# Editing a minibinder against RNA polymerase subunit sigma

The target was RNA polymerase subunit sigma from unclassified Candidatus Omnitrophota.

Target sequence: MFGLFKNEESKESFEESLLGHLDSLYNFAYRLTRNREEAEDIVQEASLRGLKSYHRFVEGTNFKAWMFTIVRNIFINGYRKKSREPLKVNYEEAENFISLSGFTGFEEELFSETLQQSLGQLPEELRTTLMLFYVEELPYKEIAEVMKCPIGTVMSRLFMARQCMKKKMVRLAQKEY

Starting binder: MSEEERRRRLRRYLRRQTEYYFSKLLPLFRRAARGELDEEGEEEEEEAFDIFMHFFLKYLALN

Modelled complex:
């Protein structure tokens, strides 16, 4: 009885929840793939999978984290190998991108783009952990659920990711001396 | 106020905060590179870096 009402009302409830998170889901998928078209494809697929599995979503838990798990699973199963780039190649492309920088008023444009490139060159696990922690502001337990790893692994990945970014920033600061 | 205008104001705010906390980090990074931070200085560096990362990554995600 409850399941029959949930099928129709759950479609509407799912769609309302999804609409509130579409920007976050797209941004998350884009940071995984570094490709706008692939990110759109992943969000569409995740939306369909989420709708089909919404009956398994536990009310009172974090819907955003649940959908991030679906997005990441799609990325791992179908896009991860195609989206990886050599670290050296990304570095050279960042320099070329700088020549197109007329759209921002950020005085540190070269520095900002170099940091963006450094973020994209992190191993996916480290980059994803940073984004879940700082952008999505998930607690460690929910990050662990999304990443399917122990909380201790989340903490060590966050530490390593922060150290990698910090080292790059320190090197950029030293170049002016 | 439209959603687009609100988003533009948020983007501008995040950029300004990112620039401000970067300017705070720069002298700390230079002192760290010279080995001139004590424990209190290292804590200051870590806090400023965490705040910078908050604003910087949110800025990138919005764009």
């Amino acid at each position: 009885m409850f399941g029959l009402f949930k099928n129709e009302e759950s479609k509407e409830s799912f769609e309302e929840s999804l609409l509130g998170h579409l920007d976050s889901l797209y941004n998350f998928a884009y940071r995984l793939t570094r490709n706008r078209e692939e990110a759109e494809d992943i969000v569409q697929e995740a939306s369909l999978r989420g709708l089909k599995s919404y009956h398994r979503f536990v009310e009172g838990t974090n819907f955003k984290a649940w959908m991030f798990t679906i997005v990441r699973n799609i990325f791992i199963n179908g896009y991860r190998k195609k989206s990886r780039e050599p670290l050296k190649v990304n570095y050279e492309e960042a320099e070329n991108f700088i020549s197109l920088s007329g759209f921002t008023g950020f005085e540190e444009e070269l520095f900002s783009e170099t940091l963006q490139q450094s973020l994209g060159q992190l191993p996916e696990e480290l980059r994803t952990t940073l984004m879940l922690f700082y952008v999505e502001e998930l607690p460690y337990k929910e990050i662990a659920e999304v990443m399917k790893c122990p909380i201790g692994t989340v903490m060590s990945r966050l530490f390593m990711a922060r150290q990698c970014m910090k080292k790059k920033m320190v090197r950029l600061a030293q170049k002016e001396y | 106020m439209s959603e687009e205008e609100r988003r533009r104001r948020l983007r501008r705010y995040l950029r300004r905060q990112t620039e401000y906390y970067f300017s705070k980090l720069l002298p700390l990074f230079r002192r760290a590179a010279r080995g001139e931070l004590d424990e209190e200085g290292e804590e200051e560096e870590e806090e400023a870096f965490d705040i910078f990362m908050h604003f910087f990554l949110k800025y990138l995600a919005l764009n």

All structures and binding outcomes described here were computed, not measured.

## 1. E45→R + L57→I + A61→K

When E45→R + L57→I + A61→K went into the binder, predicted affinity fell, and the starting design remained the parent. Isoleucine at 57 gave up target L119 for V135, and lysine at 61 lost a backbone hydrogen bond to target N27. Position 45 no longer grazed target K166. The binder shifted, and its F49 and F52 left target M169. No single edit could be blamed.

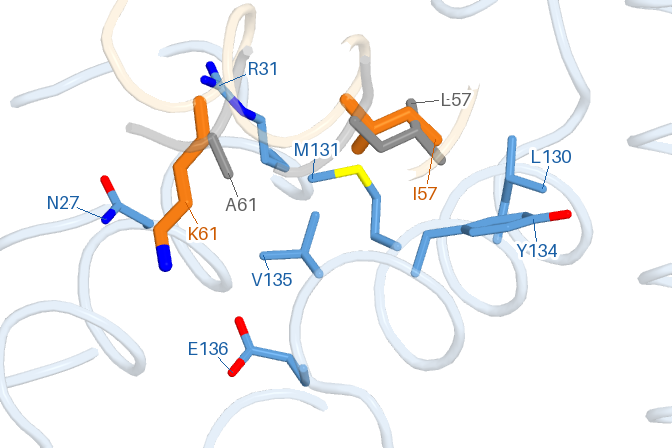
L57→I and A61→K near target N27, L130, M131, Y134 and V135, with old side chains gray, new ones orange and target residues blue. Each close-up shows one of several predicted models, with close polar atoms joined by dashes; the text goes by what most predictions agree on, which may be fewer bonds.

## 2. D50→L

The D50→L mutant was predicted to bind worse and was dropped. The aspartate had formed a salt bridge with target R162 and a hydrogen bond to target Y134. Leucine, with no polar group, merely rested against R162. New polar contacts elsewhere apparently did not repay the loss.

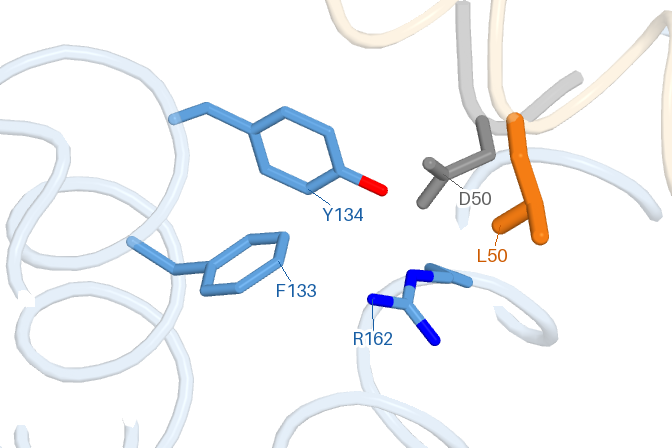
D50→L beside target F133, Y134 and R162.

## 3. L60→Y

Given L60→Y, the binder was expected to bind much as before, so the parent stayed. Tyrosine kept target Q116 and reached L119 and M131, but the backbone hydrogen bond to target R31 disappeared as the binder moved. Gains and losses may have cancelled.

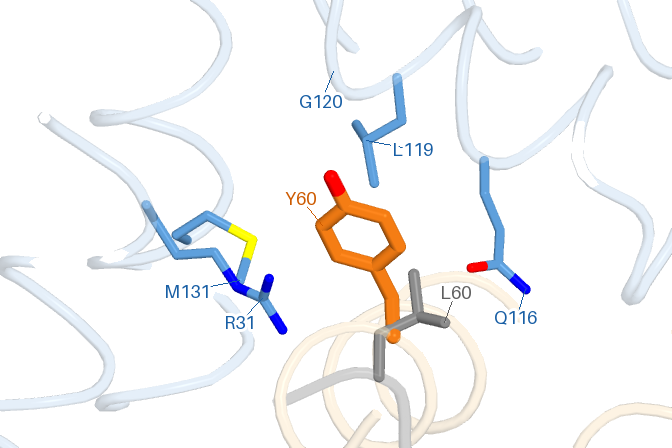
L60→Y among target R31, Q116, L119 and M131.

## 4. E19→D

Benchmarked against the parent, E19→D ranked about equally for predicted binding and was not kept. Glutamate had no lasting partner, and the shorter aspartate sat near the like charge of target E108. Exchanging one acid for another seemed to offer this surface nothing new.

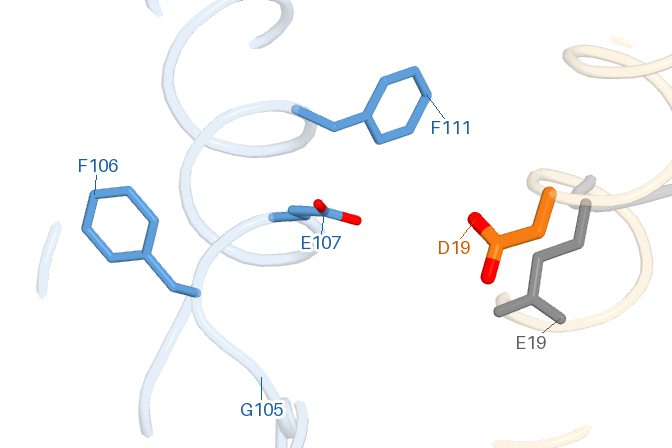
E19→D near target F106, E107 and F111.

## 5. F52→A

With F52→A in the binder, computed affinity fell, and the edit was discarded. The phenyl ring had lain against target L115 and M169, whereas alanine reached neither. Binder M53 also lost target L130. This greasy patch probably needed a large nonpolar side chain to cover it.

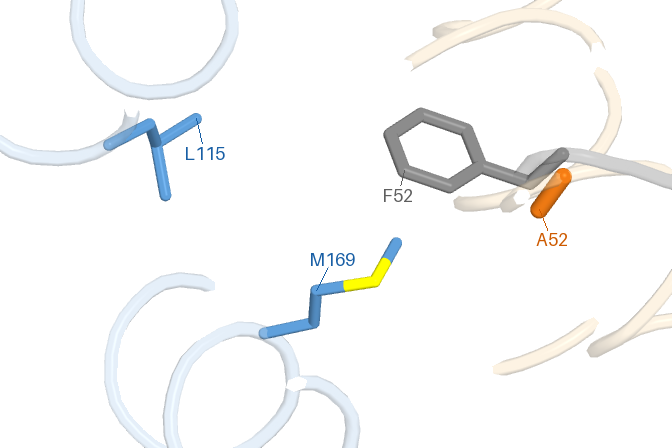
F52→A facing target L115 and M169.

## 6. R30→V

The R30→V mutant bound about as well in the prediction, leaving the parent in place. Valine gave up arginine's salt bridge with target E176 and its contact with target Y177, and the binder shifted. The ion pair may have been worth little, as often happens when water competes for both charges.

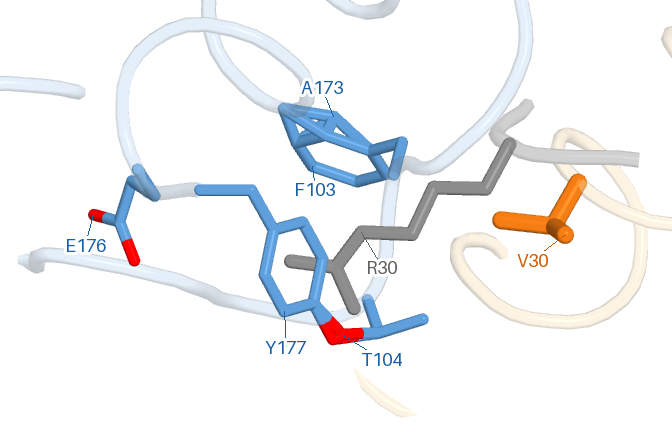
R30→V near target A173, E176 and Y177.

## 7. R15→Y + F22→W + K58→R

Given R15→Y + F22→W + K58→R, the binder was predicted to bind no differently, and the parent was retained. Previously unengaged, position 15 now met target F106 and hydrogen-bonded to E108. Tryptophan at 22 kept target F111 and M169 while adding F106, L172 and A173. Arginine at 58, however, lost lysine's salt bridge with target E137 and its hydrogen bond to the V135 backbone. The neutral total could have hidden opposing effects.

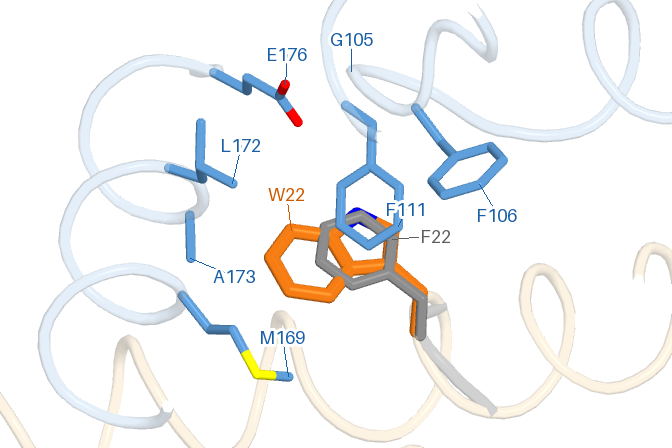
F22→W among target F106, F111, M169, L172 and A173, with the old binder laid onto the new pose.

## 8. A61→E

Set against the parent, A61→E ranked level for predicted binding and was not adopted. Glutamate made a salt bridge with target R31 and hydrogen-bonded to N27, but also approached the acidic target E136. Binder K58 lost its hydrogen bond to target V135. In this region of mixed charge, the costs plausibly offset the attraction.

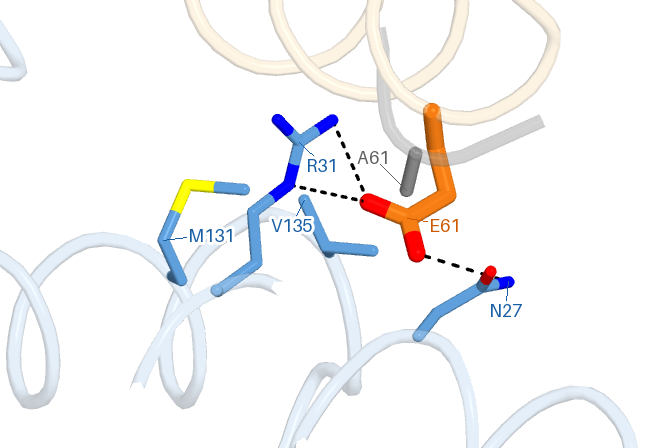
A61→E beside target N27, R31, M131 and V135.

## 9. D50→F

Putting D50→F into the binder lowered predicted affinity, so aspartate stayed. The ring leaned on target F133 and Y134 but could supply neither the hydrogen bond to Y134 nor the salt bridge with R162. In the shifted complex, binder E46 also lost its pairing with target R162. Together with the leucine mutant, this suggested that polar bonds mattered more than bulk here.

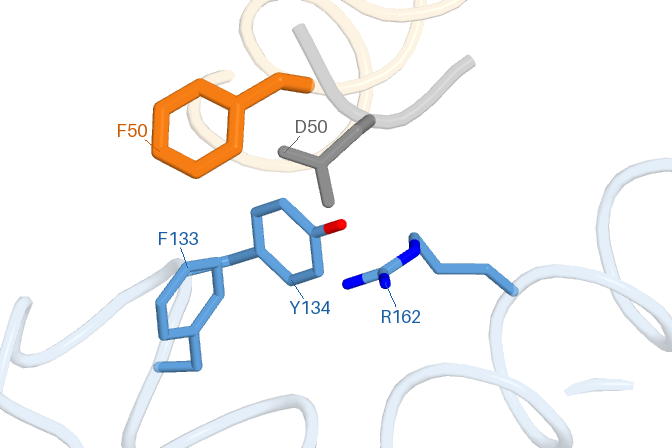
D50→F beside target F133, Y134 and R162.

## 10. H54→Y

The H54→Y mutant was predicted to bind better and became the parent. Both histidine and tyrosine lay against target Y134. Elsewhere, binder F29 gained target A173, and binder Y59 gained target F103. The larger ring may have fitted its aromatic neighbor better, although the unchanged partner left the cause uncertain.

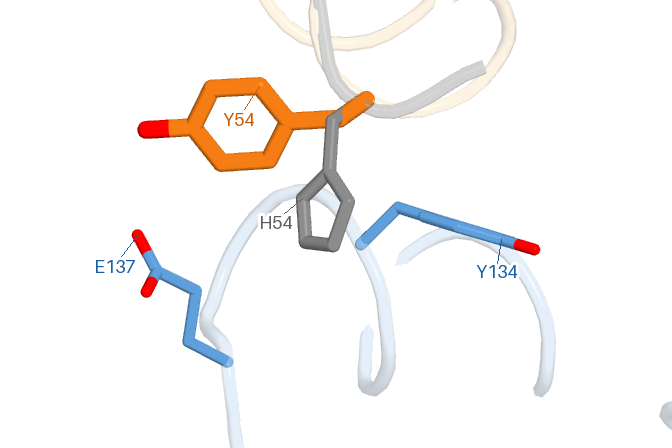
H54→Y next to target Y134 and E137.

## 11. E19→L + F22→W + M53→L

Given E19→L + F22→W + M53→L, the binder was expected to bind better, and all three edits were carried forward. Glutamate at 19 had sat against the like charge of target E108, whereas leucine met target F103, E107 and F111. Tryptophan at 22 left target F111, kept M169 and spread onto L110, L172 and A173. Leucine at 53 retained target Y134 and M165 but lost L130.

The binder resettled, and its R15 paired with target E107. Less repulsion and broader nonpolar contact were plausible causes, but no edit was isolated, and F22→W had already appeared in a neutral mutant.

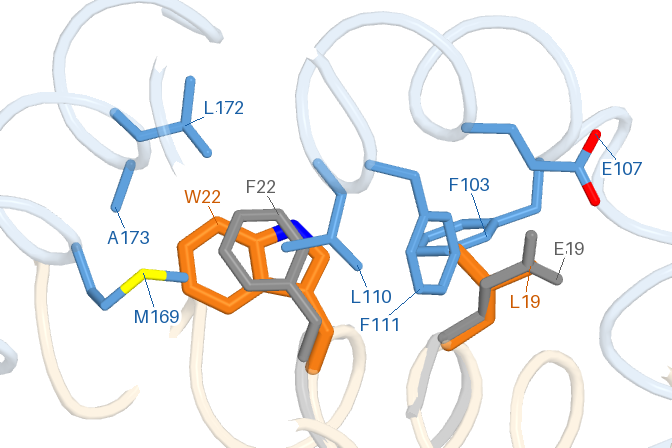
F22→W and E19→L among target F103, L110, F111, M169 and L172, with the old binder laid onto the new pose.

## 12. L19→Q + S23→T + L26→M

Compared with the parent, L19→Q + S23→T + L26→M ranked about equally for modelled binding and was set aside. Glutamine at 19 traded leucine's partners for target F106, threonine at 23 lost target F97, and methionine at 26 stayed on target A173. Leucine at 19 thus seemed dispensable in this combination, hinting that removing the acid could have mattered more than adding a greasy group.

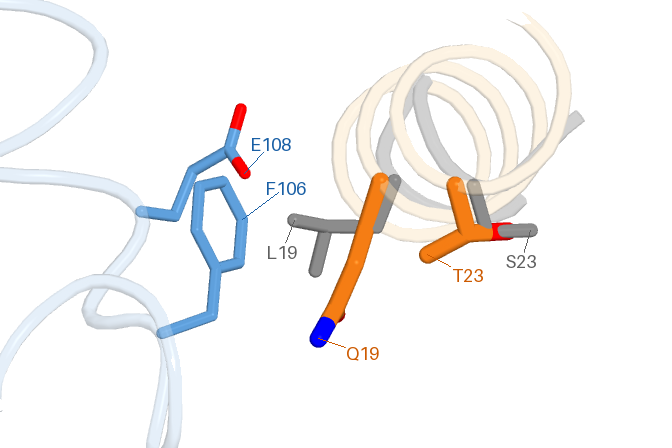
L19→Q and S23→T near target F106 and E108, with the old binder laid onto the new pose.

## 13. L60→E

When L60→E was introduced, predicted affinity held, and the parent stayed. Glutamate kept leucine's contact with target Q116 and added a hydrogen bond to it, while binder R15 switched from target E107 to E108. Having accepted both an aromatic ring and an acid, position 60 looked permissive.

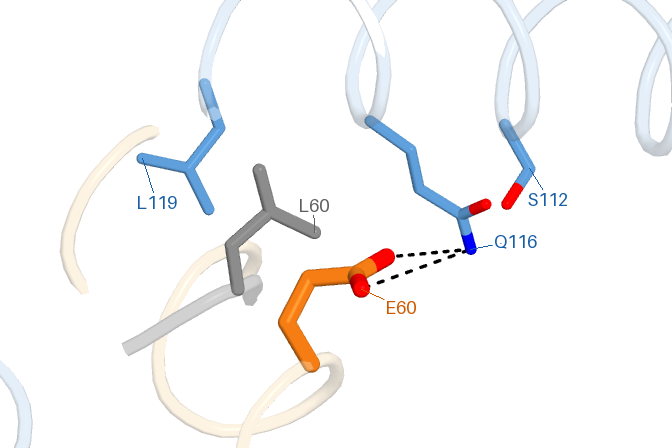
L60→E beside target S112, Q116 and L119.

## 14. R15→K

The R15→K mutant was computed to bind about as well and was not kept. Lysine preserved the salt bridge with target E107 and the contact with target F111. Either long, positively charged side chain apparently served.

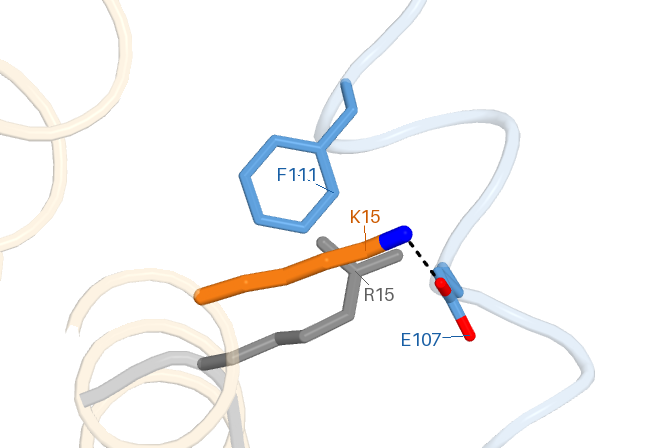
R15→K against target E107 and F111.

## 15. Q17→M

Given Q17→M, the binder was expected to bind no differently, so glutamine remained. It had only brushed target V89, Y91 and A94, while methionine settled more firmly on Y91 and A94. Closer contact with this patch seemed to add little.

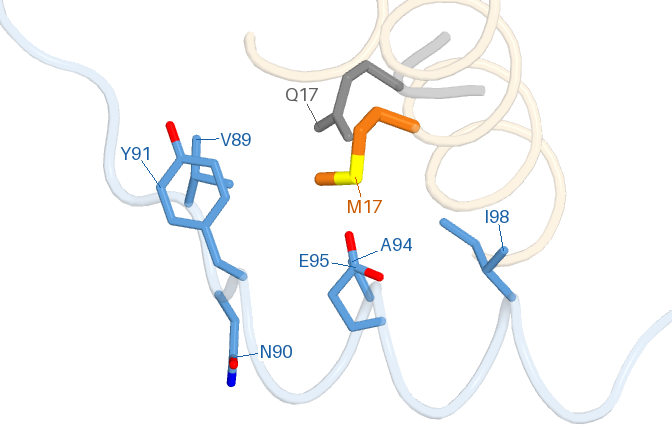
Q17→M near target V89, Y91 and A94.

## 16. L14→T + L19→F + F29→H

Benchmarked against the parent, L14→T + L19→F + F29→H ranked lower for predicted binding and was dropped. Position 14 had no lasting target contact in either form. Phenylalanine at 19 kept target E107 and F111 and exchanged F103 for F97 and L110. Histidine at 29 held target M169 and V170 but lost K166 and A173.

A smaller, more polar ring may have suited that largely nonpolar patch poorly. However, the binder also moved, and its R15 lost the salt bridge with target E107, so the cause remained unresolved.

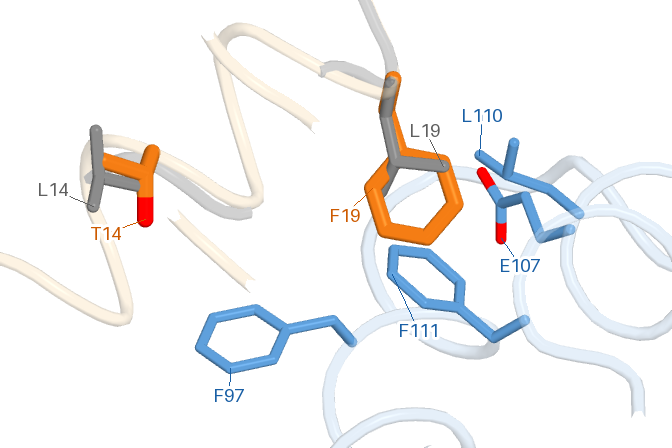
L19→F and L14→T with target F97, E107, L110 and F111, the old binder laid onto the new pose.

## 17. Q17→R + K58→R + L62→V

With Q17→R + K58→R + L62→V in place, modelled affinity held, and the parent was unchanged. Neither R17 nor V62 of the binder engaged the target steadily. This time arginine at 58 preserved the salt bridge with target E137 and the hydrogen bond to the V135 backbone, adding another to the Y134 backbone. It appeared to be an adequate substitute for lysine here.

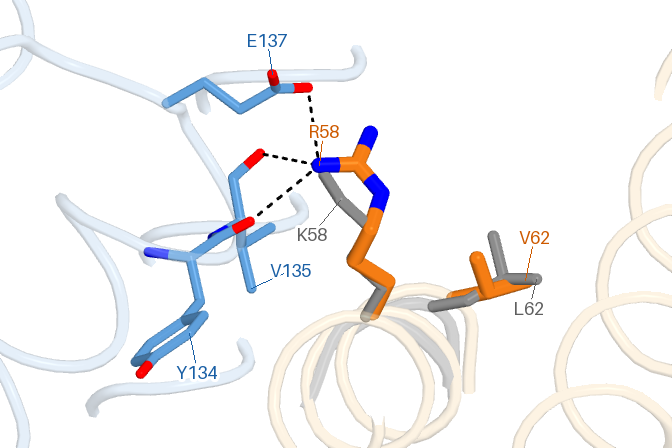
K58→R and L62→V near target Y134, V135 and E137, with the old binder laid onto the new pose.

## 18. R6→K + Y20→R + Y59→F

The R6→K + Y20→R + Y59→F mutant was predicted to bind about as well and was not adopted. Position 6 remained unengaged, and the ring at 59 touched target F111 with or without its hydroxyl. Arginine at 20 lost tyrosine's hydrogen bond to target E93 and its contacts with A94 and F97, which suggested that this patch contributed little.

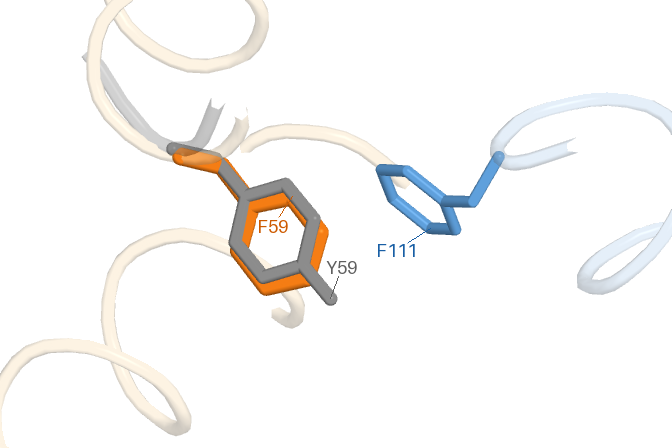
Y59→F against target F111, with the old binder laid onto the new pose.

## 19. F29→W

Given F29→W, the binder was predicted to bind better, and the edit was kept. Tryptophan retained target M169, V170 and A173 but left K166. The binder shifted so that its F49 and F56 both reached target M169, although F49 lost target R162 and binder R30 lost a hydrogen bond to the target A173 backbone. Since the larger ring gained no partners itself, the benefit may have come from reseating the other aromatics around the methionine.

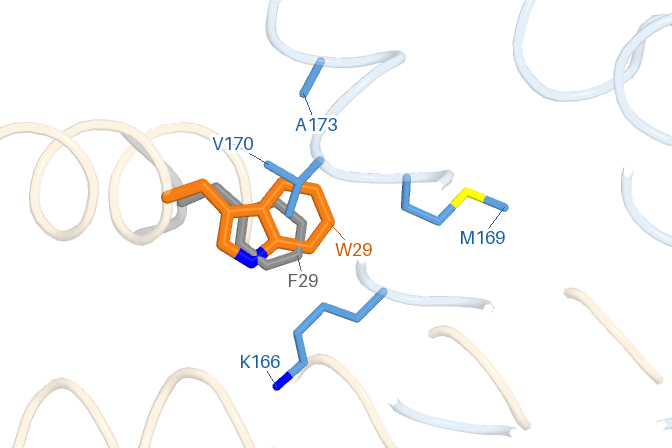
F29→W beside target K166, M169, V170 and A173, with the old binder laid onto the new pose.

## The final design

Mutant 19 was the best overall and ranked far above the start for predicted binding. It carried E19→L + F22→W + F29→W + M53→L + H54→Y.

Final binder: MSEEERRRRLRRYLRRQTLYYWSKLLPLWRRAARGELDEEGEEEEEEAFDIFLYFFLKYLALN

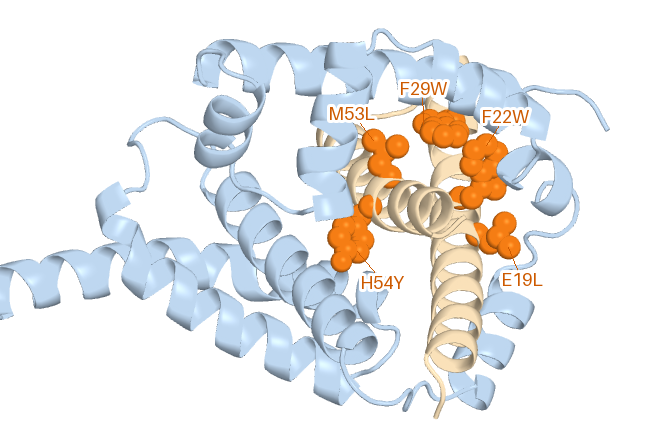
The whole final complex, with the target pale blue, the binder pale orange and side chains that differ from the start as orange spheres.

## What this target wanted from a binder

The predictions favored large aromatic side chains around target M169, supplied by binder W22, W29, F49, F52 and F56. Single edits supported tryptophan at 29 and phenylalanine at 52, while W22 entered only as part of a group. Nearby, binder L53 and L57 gave nonpolar cover to target L130, Y134 and M165.

They also favored specific polar partners. Binder D50 paired with target R162 and hydrogen-bonded to Y134. Tyrosine outperformed histidine at binder position 54 and hydrogen-bonded to target E137 in the final model. Positive side chains at binder positions 15 and 58 complemented target E107 and E137, and an uncharged residue at binder position 19 looked preferable, though it was never tested alone.

The tested edits at binder positions 17, 20, 30 and 60 made little predicted difference. The changes to avoid were replacing binder D50 with a nonpolar residue, shrinking F52 and, less certainly, putting a small polar ring at 29.